# Designing a minibinder against a Brix domain protein

The target is a Brix domain-containing ribosomal biogenesis protein from Methanocorpusculaceae.

Target sequence: MTIVTSSRKPAPEVRKLAKEIAFALDFPFVQRGKAGVHDIGGDDPRVIFLSGSKRQGPVFDLMVNDSLVFSMLITKVTESERTGIFAKGFFTREKELFDYLSPHVPITYDENADGPIVFCGTQKRQYVLQVMV

Starting binder: SEEVELALKDADEDLRLNLMRNKVNNQAQLDREERESSGGDHEAIRERIAAKQRRQTIEAREAHIRAREEIIRKAQQ

Folding the sequences together gives this model.
Amino acid sequence: MTIVTSSRKPAPEVRKLAKEIAFALDFPFVQRGKAGVHDIGGDDPRVIFLSGSKRQGPVFDLMVNDSLVFSMLITKVTESERTGIFAKGFFTREKELFDYLSPHVPITYDENADGPIVFCGTQKRQYVLQVMV
Amino acid sequence: SEEVELALKDADEDLRLNLMRNKVNNQAQLDREERESSGGDHEAIRERIAAKQRRQTIEAREAHIRAREEIIRKAQQ
Repeated sequence: MTIVTSSRKPAPEVRKLAKEIAFALDFPFVQRGKAGVHDIGGDDPRVIFLSGSKRQGPVFDLMVNDSLVFSMLITKVTESERTGIFAKGFFTREKELFDYLSPHVPITYDENADGPIVFCGTQKRQYVLQVMV
Repeated sequence: SEEVELALKDADEDLRLNLMRNKVNNQAQLDREERESSGGDHEAIRERIAAKQRRQTIEAREAHIRAREEIIRKAQQ
């Protein structure tokens, strides 16, 4: 089971993004309380961890058991009203991102996607992420 | 206090995550550069990336020390 969590006391935009990503991927968002990131998720943890500072954008880390298997810096978040059909999961126009992420998250390769990572959020929101790997 | 203990725990966690990020990112960079440098000097590429990783490790450990000192300093105000 994969969970999504964030740093403690994250910037509001990081917390919001973590919750919207959790919704899009259909993974639970879990607040850590006093637990460390290495202690969440039971015996076979898969954790998506959102963190970041004001000087750098959010960082998306994917951990499988106690190992980091993928990390990306989110350099821009574009939020808009969704005009198309709602769909769960990430969409990417970049084959390399699809190859890195497809073993771990629901993601579709779509050459015509509006950006490197696109997903549907709550309340008819759509998100486009610019990323650096 | 408990708040200070959690902040120190978070700083330690940040160090561990940063070291893991550096390692993962540098390995990916190495793989890309070796792939793109057909017939090139792969030993030179590996040494340059290894040197980068050593610098990153020093920087991460220094930043970690400063973060812990700041947490303790603020707690003593």

All structures and binding outcomes here are computational predictions, and none has been measured.

1. What does R21→H + V24→I do to the starting binder, our first reference? In its first helix, R21 forms a salt bridge with target D61, hydrogen-bonds to S51 and lies against V59 and L68, while V24 also touches target L68. The variant underperforms in silico and is dropped. It has no reliable bound pose, and the effects of the two swaps cannot be separated.

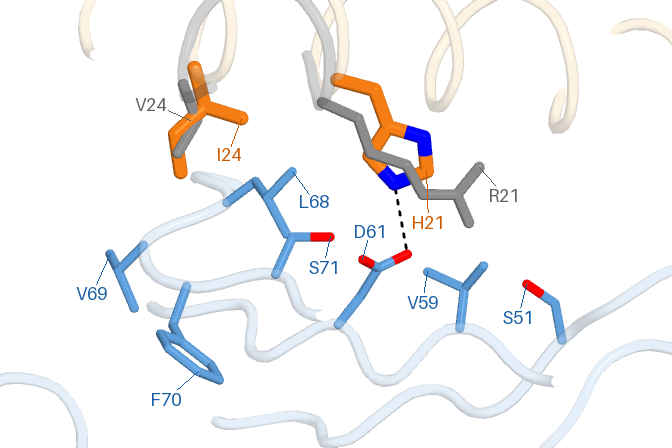
R21→H + V24→I beside target S51, D61 and L68, with old side chains gray, new ones orange and target residues blue. Here and below, any dashes link polar atoms that lie close in one sampled model; some don't hold up in repeat predictions, and the text doesn't count them.

2. How does L6→E fare, given that the leucine rests against target K34? Predicted affinity falls, so L6 stays. The glutamate only grazes target R8, and binder L17 loses its contact with target M63. Although the patch is positively charged, leucine probably offers something useful: a nonpolar surface for the hydrocarbon stem of the lysine.

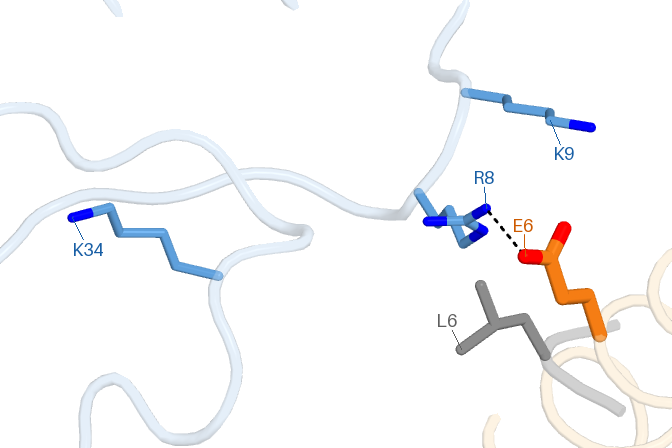
L6→E near target R8, K9 and K34.

3. Binder M20 leans on target L68, so what follows from M20→Y? The variant scores far below the reference and is discarded. No dependable placement on the target emerges, leaving no new contacts to explain the result. A rigid aromatic ring may fit poorly where a flexible chain sat.

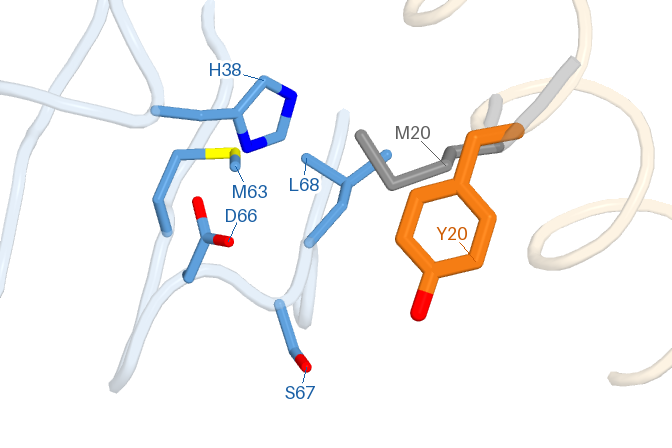
M20→Y with target H38, D66 and L68.

4. What about M20→Q, which replaces the same methionine against target L68? This swap is predicted to be beneficial, and the variant becomes the reference. Glutamine keeps the L68 contact and adds a hydrogen bond to the backbone of target D66. Nearby, binder L17 trades target M63 for H38, and binder R16 loses its hydrogen bond to H38. The gain plausibly comes from combining a methionine-like reach with a polar tip.

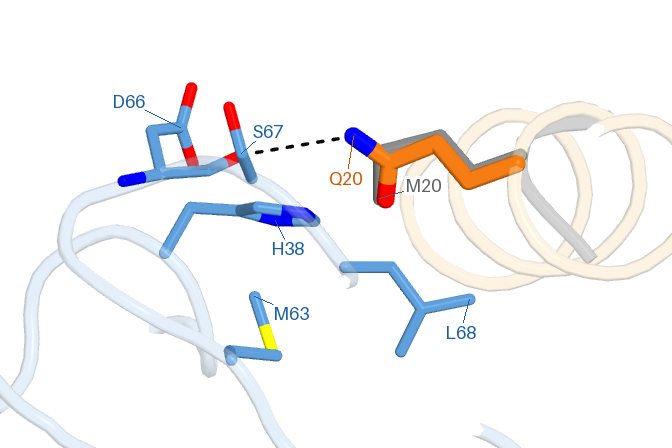
M20→Q with target H38, M63, D66 and L68.

5. What is the effect of D10→A, where the aspartate sits against target R8 and forms salt bridges with target R8 and R32? Predicted binding is much weaker, and D10 is retained. The variant cannot be placed with confidence. Alanine has no charge to offer the two arginines, which likely removes an anchor.

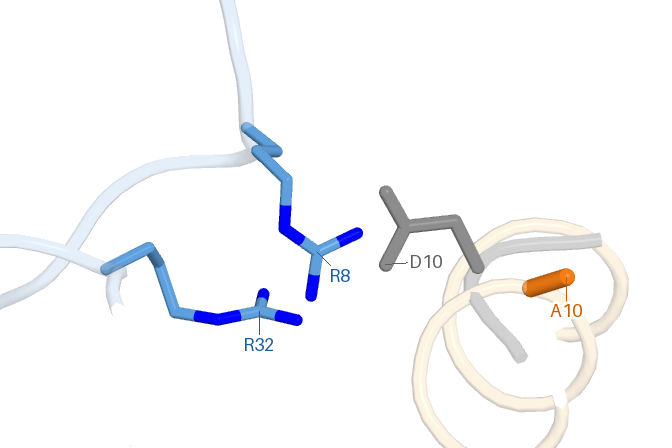
D10→A facing target R8 and R32.

6. Does E3→D matter, when the glutamate makes a salt bridge with target K9? The swap is predicted to be neutral, and the reference is unchanged. The shorter aspartate has no persistent contact with the target, which suggests that this salt bridge near the start of the helix contributes little.

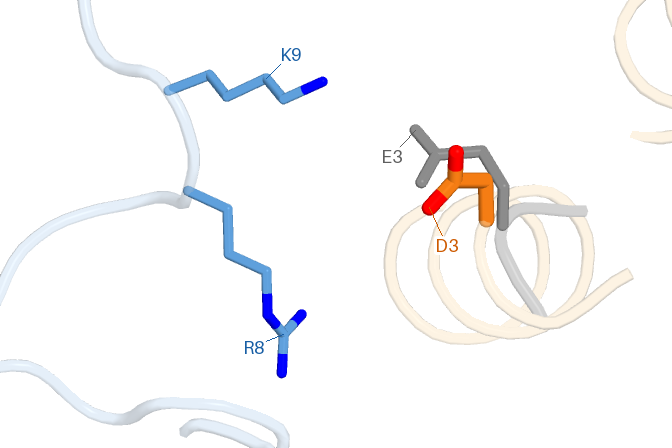
E3→D near target R8 and K9.

7. Binder Q20 touches target L68 and hydrogen-bonds to the D66 backbone, so how does Q20→N compare? It scores below the reference, which keeps Q20. Asparagine still meets L68 but misses the hydrogen bond. It carries the same amide on a chain one carbon shorter, so reach is the likely problem.

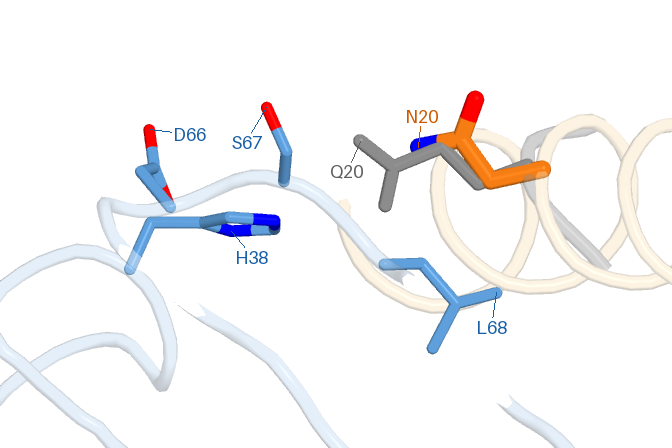
Q20→N beside target H38, D66 and L68.

8. What comes of N25→H + S38→P, where N25 only brushes target S71 and V133, and S38 sits in a binder loop without lasting target contact? The pair outperforms the reference in silico, and both swaps carry forward. H25 settles against S71 and V133 and hydrogen-bonds to the S71 backbone, while binder V24 gains target V69. P38 makes no steady contact either. The contacts point to histidine, but proline could help by stiffening the loop, and this variant isolates neither.

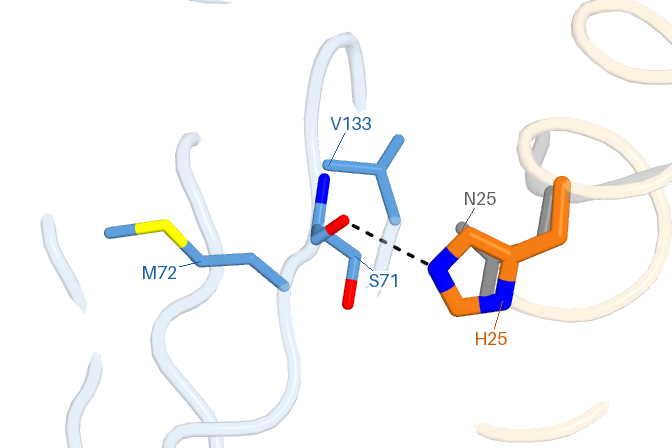
N25→H with target S71, M72 and V133.

9. How does R21→Y affect the site where arginine bonds to target D61 and S51 and lies across V59 and L68? Predicted affinity falls sharply, and R21 stays. No trustworthy pose is found. Tyrosine can offer a nonpolar face and a hydrogen bond, but it probably cannot replace a long, positively charged partner for D61.

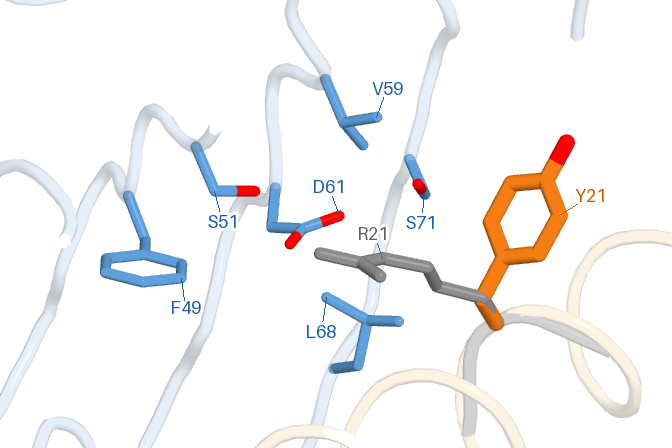
R21→Y, overlaid on the reference pose, among target S51, V59, D61 and L68.

10. What happens with Q20→H, at the glutamine that touches target L68 and bonds to the D66 backbone? The swap is predicted to be strongly deleterious and is not kept. Histidine retains L68 without the hydrogen bond. Binder V24 loses target V69, though binder E2 gains packing against target K34. As with tyrosine, a ring may suit this spot poorly, but the contacts alone do not explain so large a drop.

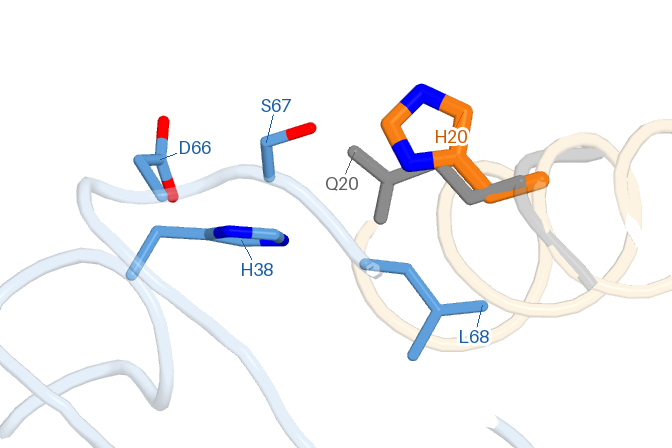
Q20→H beside target H38, D66 and L68.

11. Binder D10 pairs with target R8 and R32, so what does D10→Q do? The variant underperforms by a wide margin in silico, leaving the reference as it is. Its bound position is uncertain. Glutamine can hydrogen-bond but is uncharged, so together with the alanine result this suggests that the arginines need an acid opposite them.

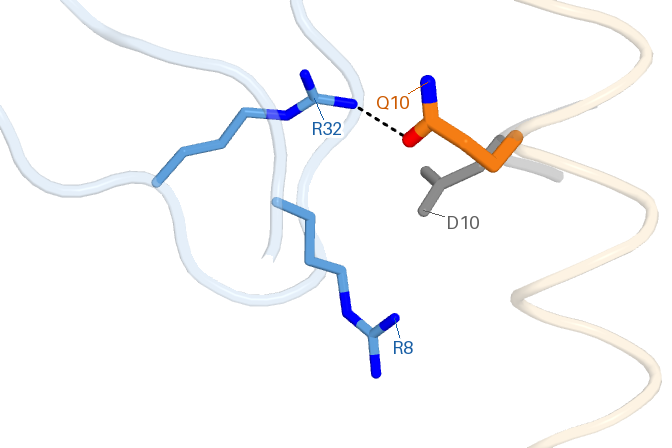
D10→Q facing target R8 and R32.

12. What does R21→E bring, in place of the arginine that contacts target S51, V59, D61 and L68? Predicted binding is far weaker, and the swap is rejected. There is no convincing pose to inspect. A likely cause is that the charge reversal turns attraction to D61 into repulsion.

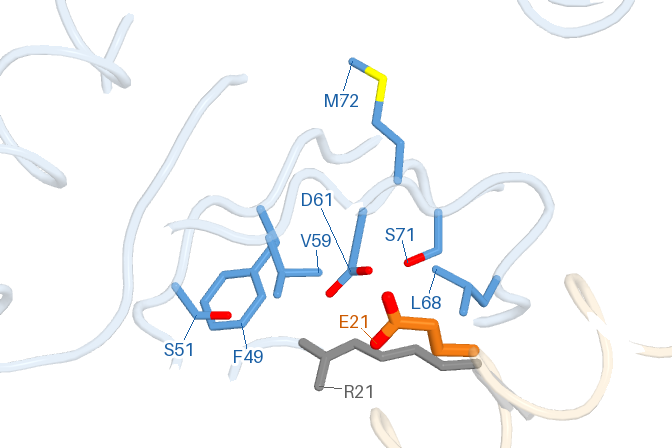
R21→E, overlaid on the reference pose, among target S51, V59, D61 and L68.

13. How does L6→E behave in the current reference, where the leucine touches both target R8 and K34? It scores below the reference, and leucine remains. This time glutamate lies against K34 and forms a salt bridge with it, but the R8 contact goes. An exposed charge pair, competing with water, may be worth less than leucine's nonpolar packing.

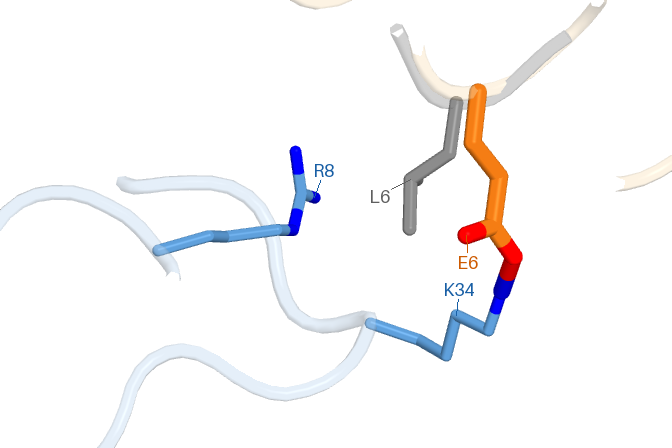
L6→E with target R8 and K34.

14. What is the result of H25→Q, given that histidine rests on target S71 and V133 and bonds to the S71 backbone? Predicted affinity falls, so H25 is kept. Glutamine only skims S71. Binder V24 loses target V69 and binder L6 loses target R8, while binder E2 gains packing on target K34. Since P38 is present in both designs, histidine appears useful in its own right, perhaps because its ring packs and hydrogen-bonds at once.

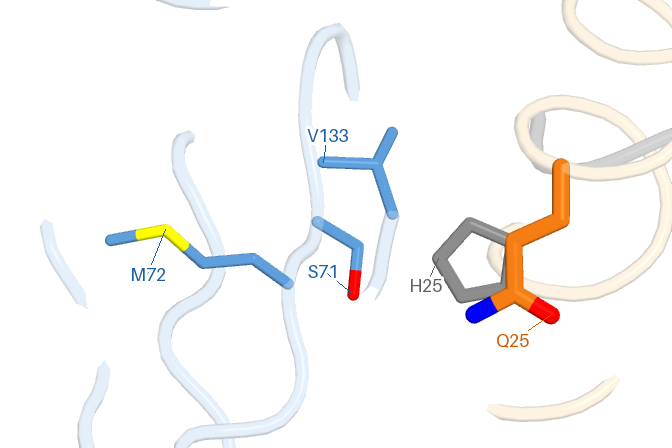
H25→Q with target S71, M72 and V133.

15. How does R21→K + R32→E turn out, when binder R21 bonds to target D61 and S51, and binder R32 forms a salt bridge with target E96? The variant scores far below the reference, and neither swap is adopted. Its pose is unresolved. Lysine keeps the charge but lacks arginine's broad hydrogen-bonding group, and glutamate may repel E96. Either or both could be responsible.

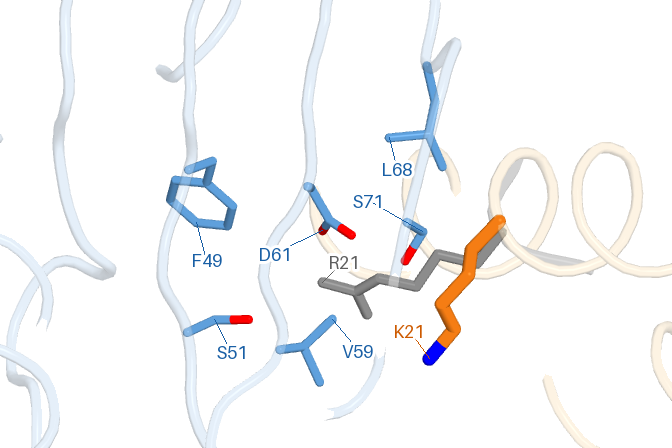
R21→K among target S51, V59, D61 and L68.

16. Binder A28 makes only glancing contact with target Y100, so what does A28→I change? Predicted affinity rises, and this variant becomes the reference. Isoleucine nestles against target Y100 and V133. Binder R32 also gains a hydrogen bond to the V133 backbone, and binder R35 a salt bridge with target E96. The larger hydrophobic side chain probably fills a gap and helps seat this end of the helix.

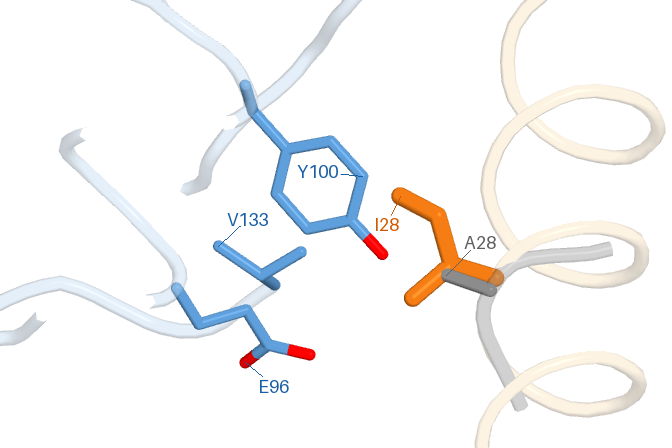
A28→I near target E96, Y100 and V133.

17. What follows from E13→M, where glutamate pairs with target R32, touches target V37 and hydrogen-bonds to its backbone? The variant underperforms in silico, and E13 stays. Methionine makes just a faint contact with V37. Binder L6 loses target R8, and binder K9 its hydrogen bond to the target K34 backbone. New contacts from binder Q20 and H25 apparently do not compensate for losing an acid that serves two polar partners.

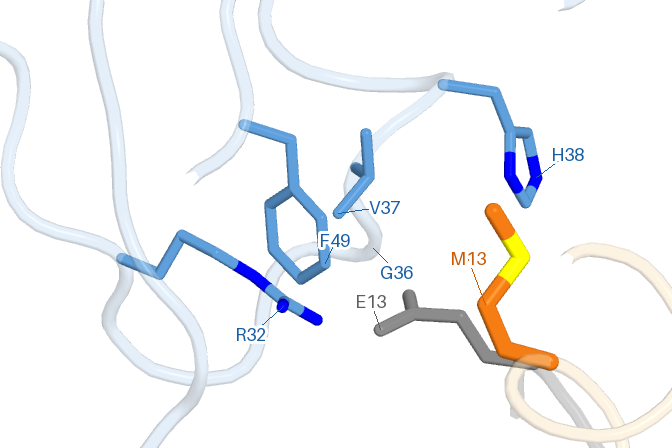
E13→M with target R32, V37 and H38.

18. How does D10→Q + R21→I fare, with D10 now paired with target R8, and R21 contacting target S51, V59, D61 and L68? Predicted binding is much weaker, and the reference stands. No credible pose results. D10→Q was already very costly alone, so the share due to isoleucine is unknown, although it cannot form the salt bridge to D61.

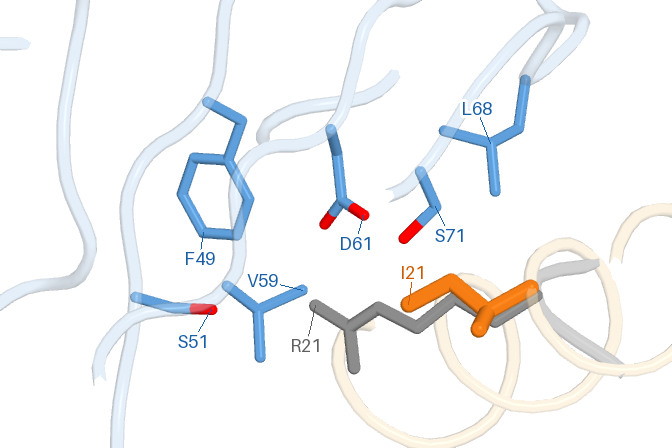
R21→I, overlaid on the reference pose, among target S51, V59, D61 and L68.

19. What does R32→M do, where the binder's arginine forms a salt bridge with target E96 and a hydrogen bond to the V133 backbone? The swap is predicted to be deleterious and is left out. Methionine finds no stable partner, and binder V24 loses contact with target F70. Length alone seems insufficient without the charged, hydrogen-bonding tip.

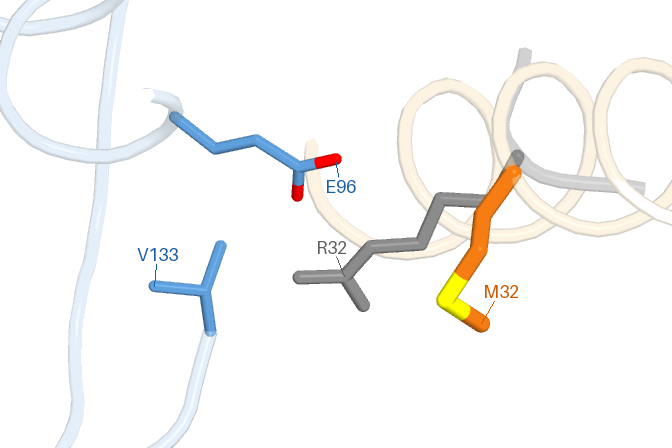
R32→M near target E96 and V133.

The best design is variant 16, which carries M20→Q + N25→H + A28→I + S38→P. It scores far above the starting binder in silico, and its interface is predicted with confidence.

Final binder: SEEVELALKDADEDLRLNLQRNKVHNQIQLDREERESPGGDHEAIRERIAAKQRRQTIEAREAHIRAREEIIRKAQQ

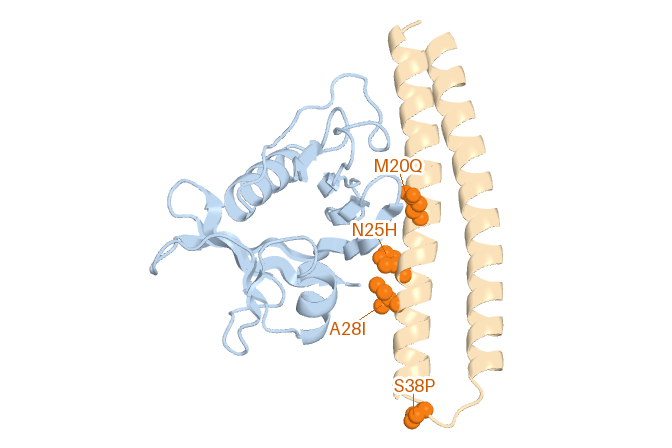
The final complex, with the target pale blue, the binder pale orange and the side chains that differ from the start as orange spheres.

The predictions favor a binder that presents one long helix with well-matched charges along it. The most sensitive charged positions are binder D10, facing target R8, and binder R21, which pairs with target D61 while lying across V59 and L68. They also favor glutamate at binder position 13, for target R32 and the V37 backbone, and arginine at binder position 32, for target E96 and the V133 backbone.

Among these charges, the preferred side chains combine fit with backbone hydrogen bonds: glutamine at binder position 20 reaches target D66, and histidine at 25 reaches target S71. Nonpolar packing is favored at binder position 6, with leucine against target R8 and K34, and at 28, with isoleucine against target Y100 and V133. Binder R16, L17 and V24 also line the interface, but none is changed alone, nor is the loop position 38. Position 3 accepts either acid.

The predictions argue against neutralizing binder positions 10, 13 or 32, replacing the arginine at 21, or putting a ring or a shorter amide at 20. They also disfavor glutamate at 6, even though the target surface opposite is positively charged.